The target was a bacterial DUF3224 domain-containing protein. Its binding site spread across several beta strands and their adjoining loops, where aromatic and methionine side chains lay among charged ones.

Target sequence: MMTRKSAFKITHWEEQDNEQWAGGKLTRTLATKEFTGELEGTAALEAIMLRLPGDDGVMSYVGVERIQCAIDGREGTFILTHHAEARRDERQATWKILPGSGTGGLTGIHGSGSITPDHDFILTYAFDEQ

Starting nanobody (VHH): QVQLVESGGGLVQPGGSLRLSCAASGFPFDYYMMNWYRQVPGQGLEWVTSISLGSSTYYADSVKGRFTVSRDNPKSTVSLQMNSLKPEDTGVYYCMAMEIESLFYRHWGQGTQVTVSS

Computed backbone of the complex, before any changes:
Amino acid sequence: MMTRKSAFKITHWEEQDNEQWAGGKLTRTLATKEFTGELEGTAALEAIMLRLPGDDGVMSYVGVERIQCAIDGREGTFILTHHAEARRDERQATWKILPGSGTGGLTGIHGSGSITPDHDFILTYAFDEQ
Amino acid sequence: QVQLVESGGGLVQPGGSLRLSCAASGFPFDYYMMNWYRQVPGQGLEWVTSISLGSSTYYADSVKGRFTVSRDNPKSTVSLQMNSLKPEDTGVYYCMAMEIESLFYRHWGQGTQVTVSS
Repeated sequence: MMTRKSAFKITHWEEQDNEQWAGGKLTRTLATKEFTGELEGTAALEAIMLRLPGDDGVMSYVGVERIQCAIDGREGTFILTHHAEARRDERQATWKILPGSGTGGLTGIHGSGSITPDHDFILTYAFDEQ
Repeated sequence: QVQLVESGGGLVQPGGSLRLSCAASGFPFDYYMMNWYRQVPGQGLEWVTSISLGSSTYYADSVKGRFTVSRDNPKSTVSLQMNSLKPEDTGVYYCMAMEIESLFYRHWGQGTQVTVSS
């Protein structure tokens, strides 16, 4: 497994309300990003954000992020899937490279992603056997 | 250095109004969901409202229709308009910024007191 670090910024963020009911609110989010550093490229994220109305402020989202990049001399695309939950004192976030999603020089990529306290993107990845 | 500074609290009669403000600095405000929480006497910290990066708003049931949250990204401020205030709204109100994707990185203000009494 290789670990690579990149700075990033959100270059566009758009929200559409999908549904609001007594149990909460869902919001569709469309975002784009730019990465610089060990991974160079762009991303497009489509996510559905959920907020429950209780006083513990439960929030959750799921998303699909298409990343187009150059990393370690390889170019292509892959999908990063997002699942995150937060409540008062508890958080869980899982960002996975969708197996089979790699294209071009990234064919066979698998692994996971995260964000550091300094707001950098970390990708931990490997390729299927060769 | 990250700072969130709340202002606009005070003493108000039931049925009255207050407008709270939260001034932010030291972080990329445009990329954070902004939140208001309150510490009500004798109770734990209670979520009140949130506003997303794109200005979608979320309200706890206890404040819907009475409170309005807004944000001004050029000024790095969040405001909370509180109308039809009740004694039950008494508490210390905190502004909180949350990094939207990780949900881990949060910044809290020091709070401003709101007192609703006759």

All structures and binding effects described here were computed, and none was measured. Residues are numbered sequentially along each chain, not by an antibody scheme, and belong to the nanobody unless marked as the target's. Each variant was built on the baseline, the best design up to that point.

Under Y59->I, predicted binding to the target was essentially unaffected. In CDR2, Y59 had only grazed target P53, and isoleucine found no lasting contact, so the position seemed to contribute little. The starting design remained the baseline.

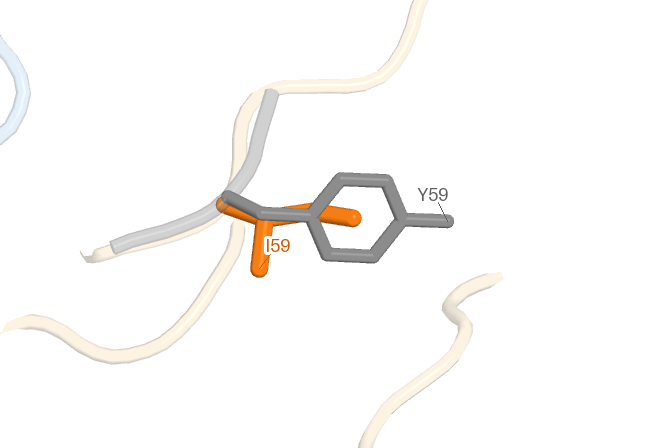
Y59->I, with the old side chain gray and the new one orange; target residues, blue in the close-ups, are too distant to appear here. In every panel, a dashed line is a polar contact in that particular model; the discussion ignores those that don't recur across predictions.

The G54->S mutant showed diminished binding in the prediction. This CDR2 glycine had hydrogen-bonded to target E15 through its backbone. Serine also bonded to that glutamate and leaned on target W13, but W47 lost contact with target P53, and E99 lost its hydrogen bond to target H119. The added side chain may have nudged the nanobody out of position. Glycine stayed.

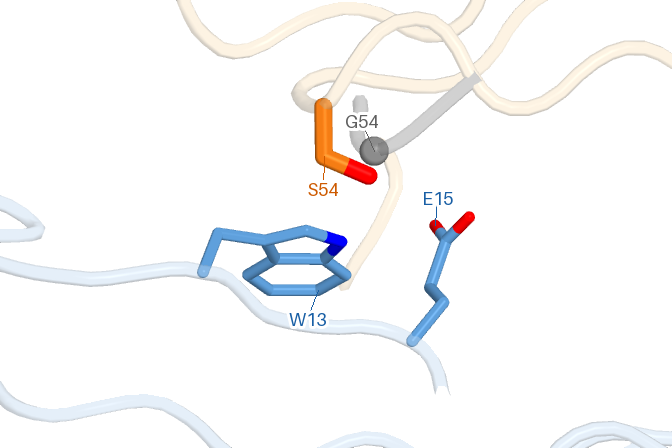
G54->S with target W13 and E15.

Given E101->R, expected binding dropped sharply. The CDR3 glutamate had formed a salt bridge with target K33, bonded through its backbone to target Y61, and rested against target W95 and I115. With arginine, no reliable complex could be modelled. A longer, positive side chain facing the lysine probably outweighed any relief of repulsion from target E65. Glutamate was retained.

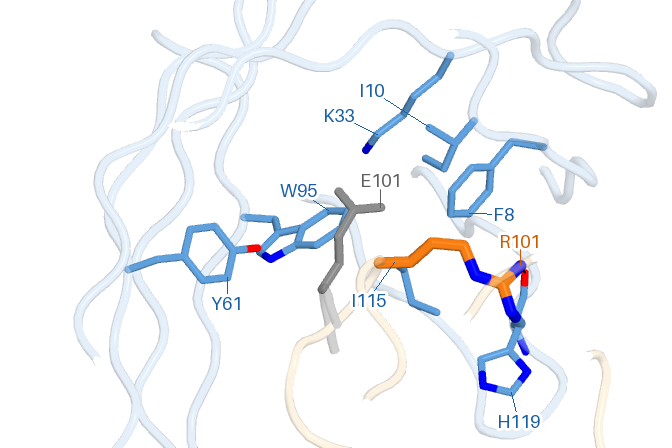
E101->R with target residues including K33, Y61, W95 and I115.

Under Y32->S + L53->S, computed binding was far worse, and the pair was discarded. Y32 in CDR1 had made no persistent target contact, whereas L53 in CDR2 had lain against target W13. The variant could not be placed on the target with confidence. Lost hydrophobic contact or weakened support for CDR1 might have been responsible, but the two effects could not be separated.

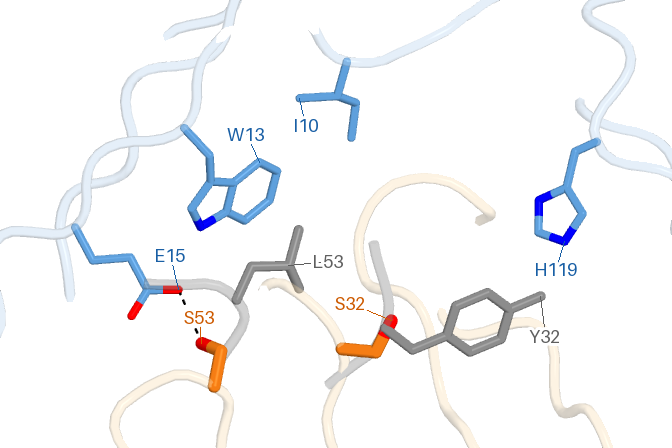
Y32->S + L53->S with target I10, W13, E15 and H119.

The S50->D mutant had enhanced predicted binding. In CDR2, a hydrogen bond to target R51 became a salt bridge, and I100 gained contact with target M59. The charge pairing apparently outweighed the loss of hydrogen bonds from W47, G54 and Y58 to target D55, E15 and T27, respectively. This variant became the baseline.

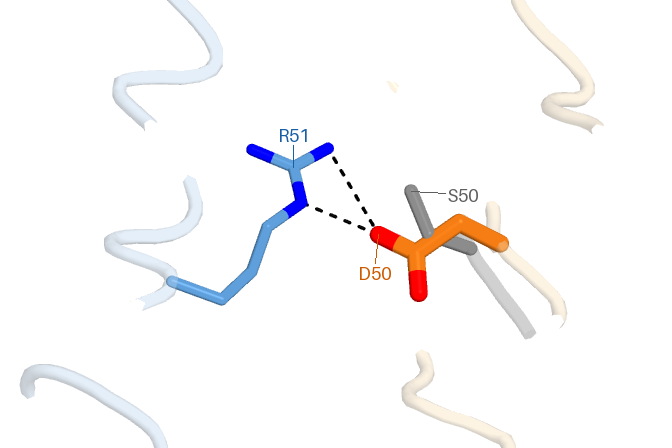
S50->D with target R51.

Given Y31->S, modelled binding rose. The CDR1 tyrosine had pressed against target I10 and H119, which serine only brushed. Meanwhile, framework W47 gained contact with target G54 and a backbone hydrogen bond to target D55, although I100 lost target M59. Removing bulk may have let the nanobody settle better elsewhere. S31 joined D50 in the baseline.

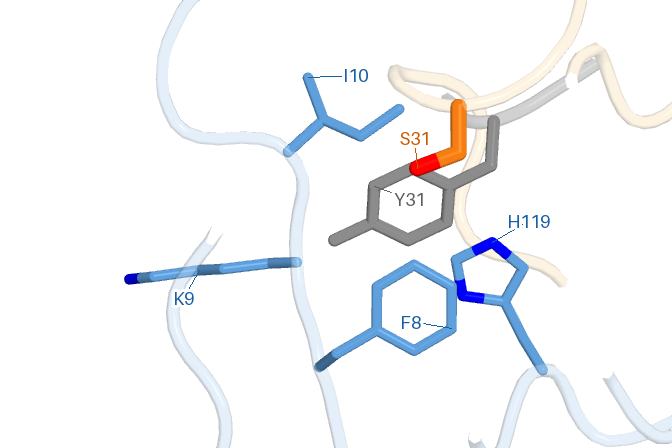
Y31->S with target F8, K9, I10 and H119.

Under R106->Y, binding was predicted to be far worse. The CDR3 arginine had lain against target R91 despite their like charges. Tyrosine kept that contact without the repulsion, so the local chemistry did not explain the result. Farther away, W47 lost its hold on target P53, G54 and D55, suggesting a wider shift. Arginine stayed.

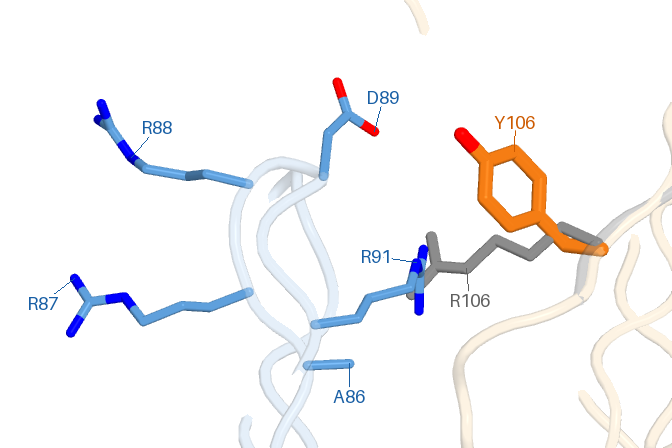
R106->Y with target residues including R88, D89 and R91.

In the D50->E mutant, computed binding was diminished. Glutamate, one methylene longer, paired with target K25 instead of target R51. Y58 gained a hydrogen bond to target E15, but both Y58 and W47 lost target P53, and W47 also lost target G54. Reach therefore seemed to matter as well as charge, and aspartate was kept.

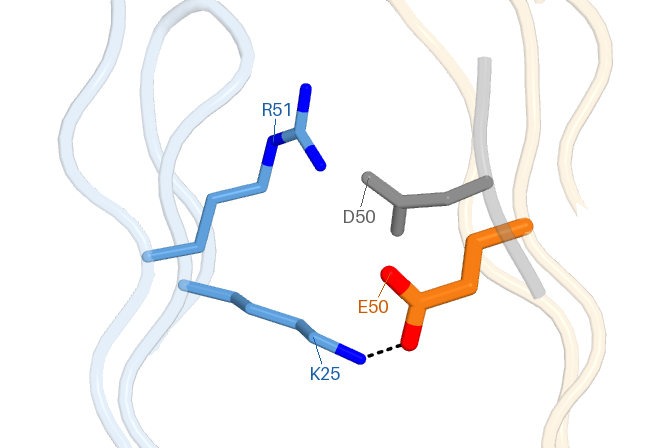
D50->E with target K25 and R51.

Given S31->I, predicted binding dropped. Isoleucine restored close contact with target I10 and H119, and new polar contacts formed elsewhere with target R51 and K25. However, W47 lost target G54 and its backbone bond to target D55, while S52 lost its bond to target E15. As with tyrosine, bulk here appeared to come at the expense of the framework contacts. Serine remained.

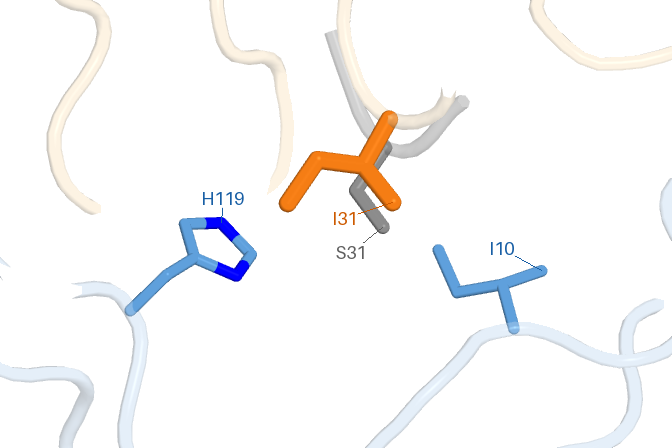
S31->I with target I10 and H119.

Under L53->A, expected binding was worse. Alanine still met target W13, so the contact partners alone did not explain the decline. Leucine presumably covered more of the indole ring, and it stayed in the baseline.

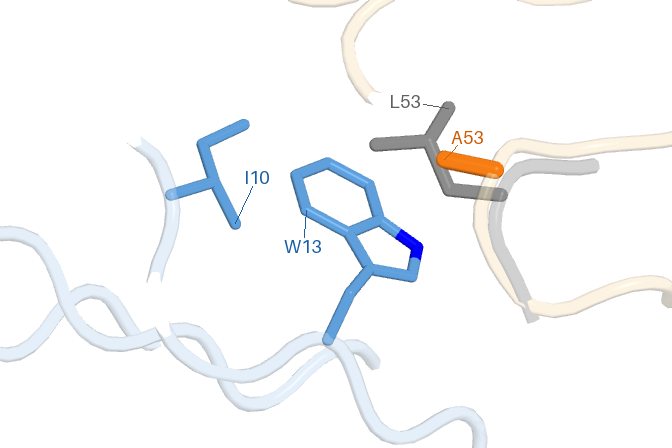
L53->A with target I10 and W13.

The G54->S + Y58->E mutant showed diminished modelled binding and was set aside. Serine, like glycine in this baseline, only skimmed target W13 and E15. Y58 in CDR2 had spread across target Q20, G24, K25, R51 and P53, whereas glutamate only hydrogen-bonded to target Q20 and lay against target K25. W47 also lost contacts. Removing the broad ring plausibly hurt, but G54->S had been unfavorable alone and may have contributed.

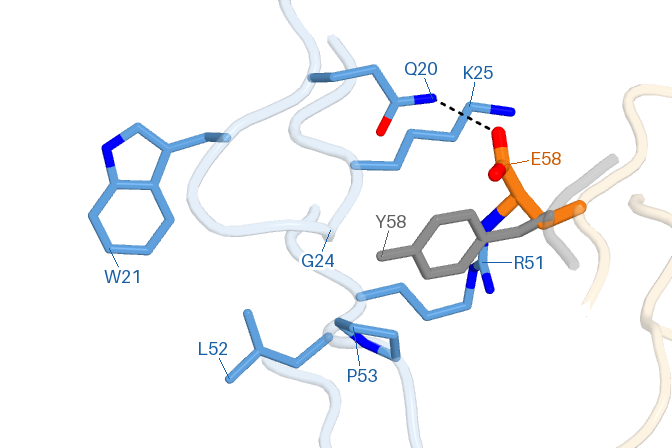
Y58->E with target residues including Q20, G24, K25, R51 and P53.

Given Y105->H, computed binding stayed about level. In CDR3, histidine preserved the tyrosine's contacts with target I115, T116 and P117 and its hydrogen bond to the backbone of target I115, adding another to that of target T116. Either polar ring seemed to suit this patch, and the baseline kept tyrosine.

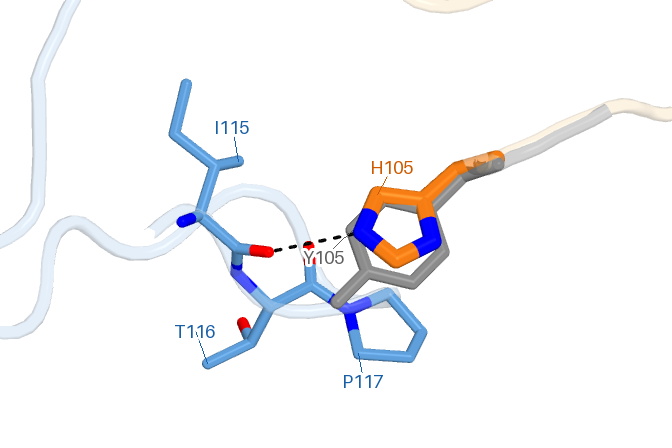
Y105->H with target I115, T116 and P117.

Under G54->V + Y105->S, predicted binding was far worse. Valine pressed against target W13 and E15, while serine gave up the ring's contacts and hydrogen bond, scarcely reaching target P117. W47 also lost target G54 and its backbone bond to target D55. Crowding in CDR2, lost surface in CDR3, or both could have caused the decline. Neither mutation was kept.

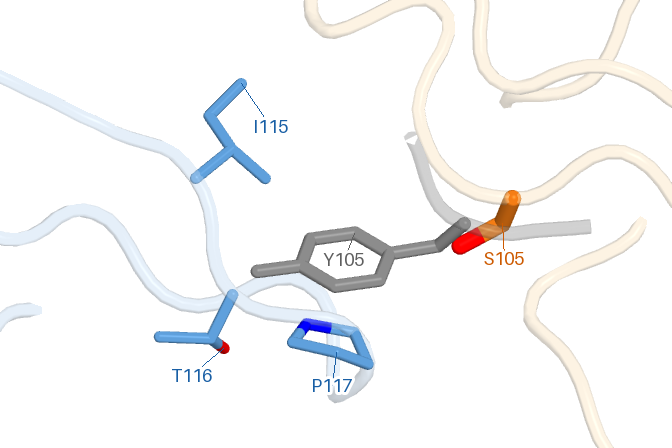
Y105->S with target I115, T116 and P117.

For the S52->H + F104->Y mutant, expected binding was diminished. In CDR2, histidine lost the serine's hydrogen bond to target E15, although the backbones of G54 and S56 gained bonds to that glutamate. In CDR3, tyrosine kept the contact with target R91 but lost target Q92. W47 and Y58 both left target P53. The cost could not be assigned to either mutation alone, and the baseline stood.

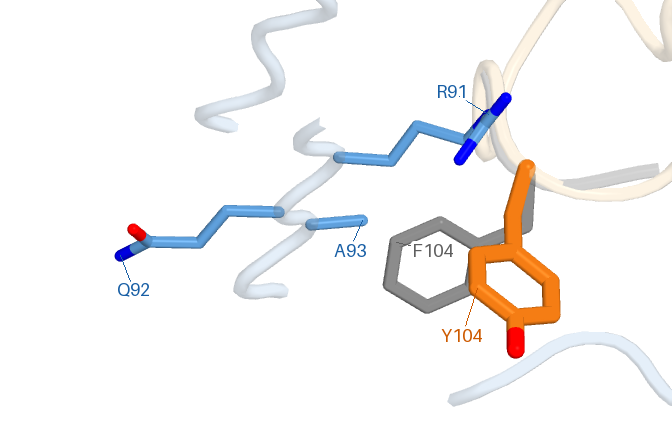
F104->Y with target R91, Q92 and A93.

Given L103->F + F104->K, predicted binding rose. In CDR3, F103 occupied the same patch as leucine, formed by target M59, Y61, A84, E85 and A86, and added a backbone hydrogen bond to target R91. K104 only grazed target R91 and A93, where phenylalanine had rested on target R91 and Q92. The new ring at 103 may have filled its largely nonpolar patch better, although neither mutation was tested alone. Both were carried forward.

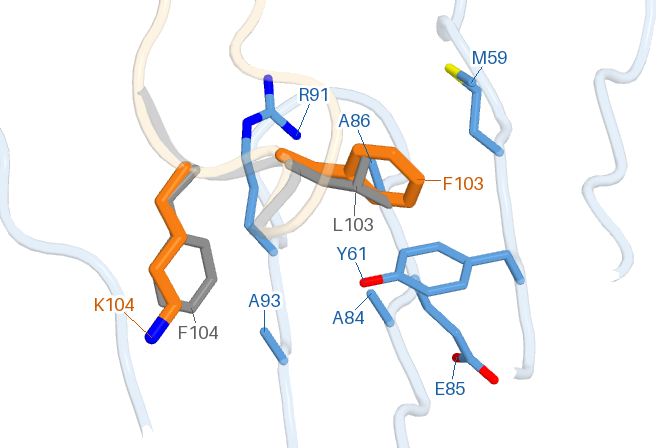
L103->F + F104->K with target M59, Y61, A84, E85, A86, R91 and A93.

The best design thus carried Y31->S + S50->D + L103->F + F104->K. It was predicted to bind far better than the starting nanobody, and its interface was modelled with confidence.

Final sequence: QVQLVESGGGLVQPGGSLRLSCAASGFPFDSYMMNWYRQVPGQGLEWVTDISLGSSTYYADSVKGRFTVSRDNPKSTVSLQMNSLKPEDTGVYYCMAMEIESFKYRHWGQGTQVTVSS

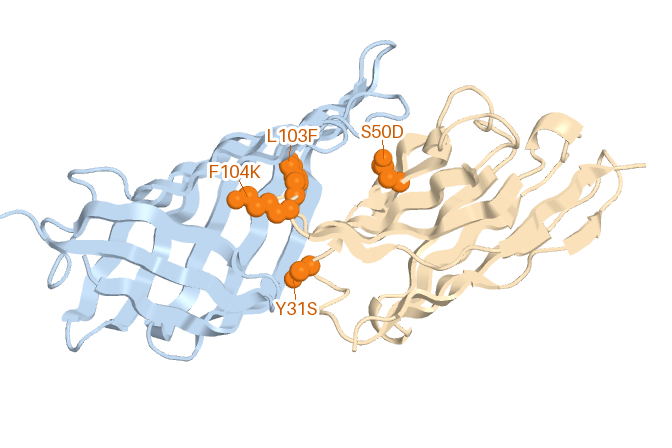
The whole final complex, with the target pale blue, the nanobody pale orange, and the side chains that differ from the start as orange spheres.

Overall, the predictions favored two well-placed acids: D50 against target R51, and E101 against target K33. Around them they favored broad hydrophobic or aromatic contacts, with L53 on target W13, Y58 across target K25 and R51, F103 (tested only with K104) on target M59 and Y61, and tyrosine or histidine at 105 along target I115 to P117. Small residues fared best at 31 and 54. Arginine was preferred to tyrosine at 106, and in the final model it formed a salt bridge with target D89.

The predictions argued against reversing the charge at 101, lengthening the acid at 50, trimming L53, or adding bulk at 31 or 54. Many poorer variants also loosened W47 from the target's P53 to D55 loop, which suggested that this framework contact was worth preserving even when a mutation lay far from it.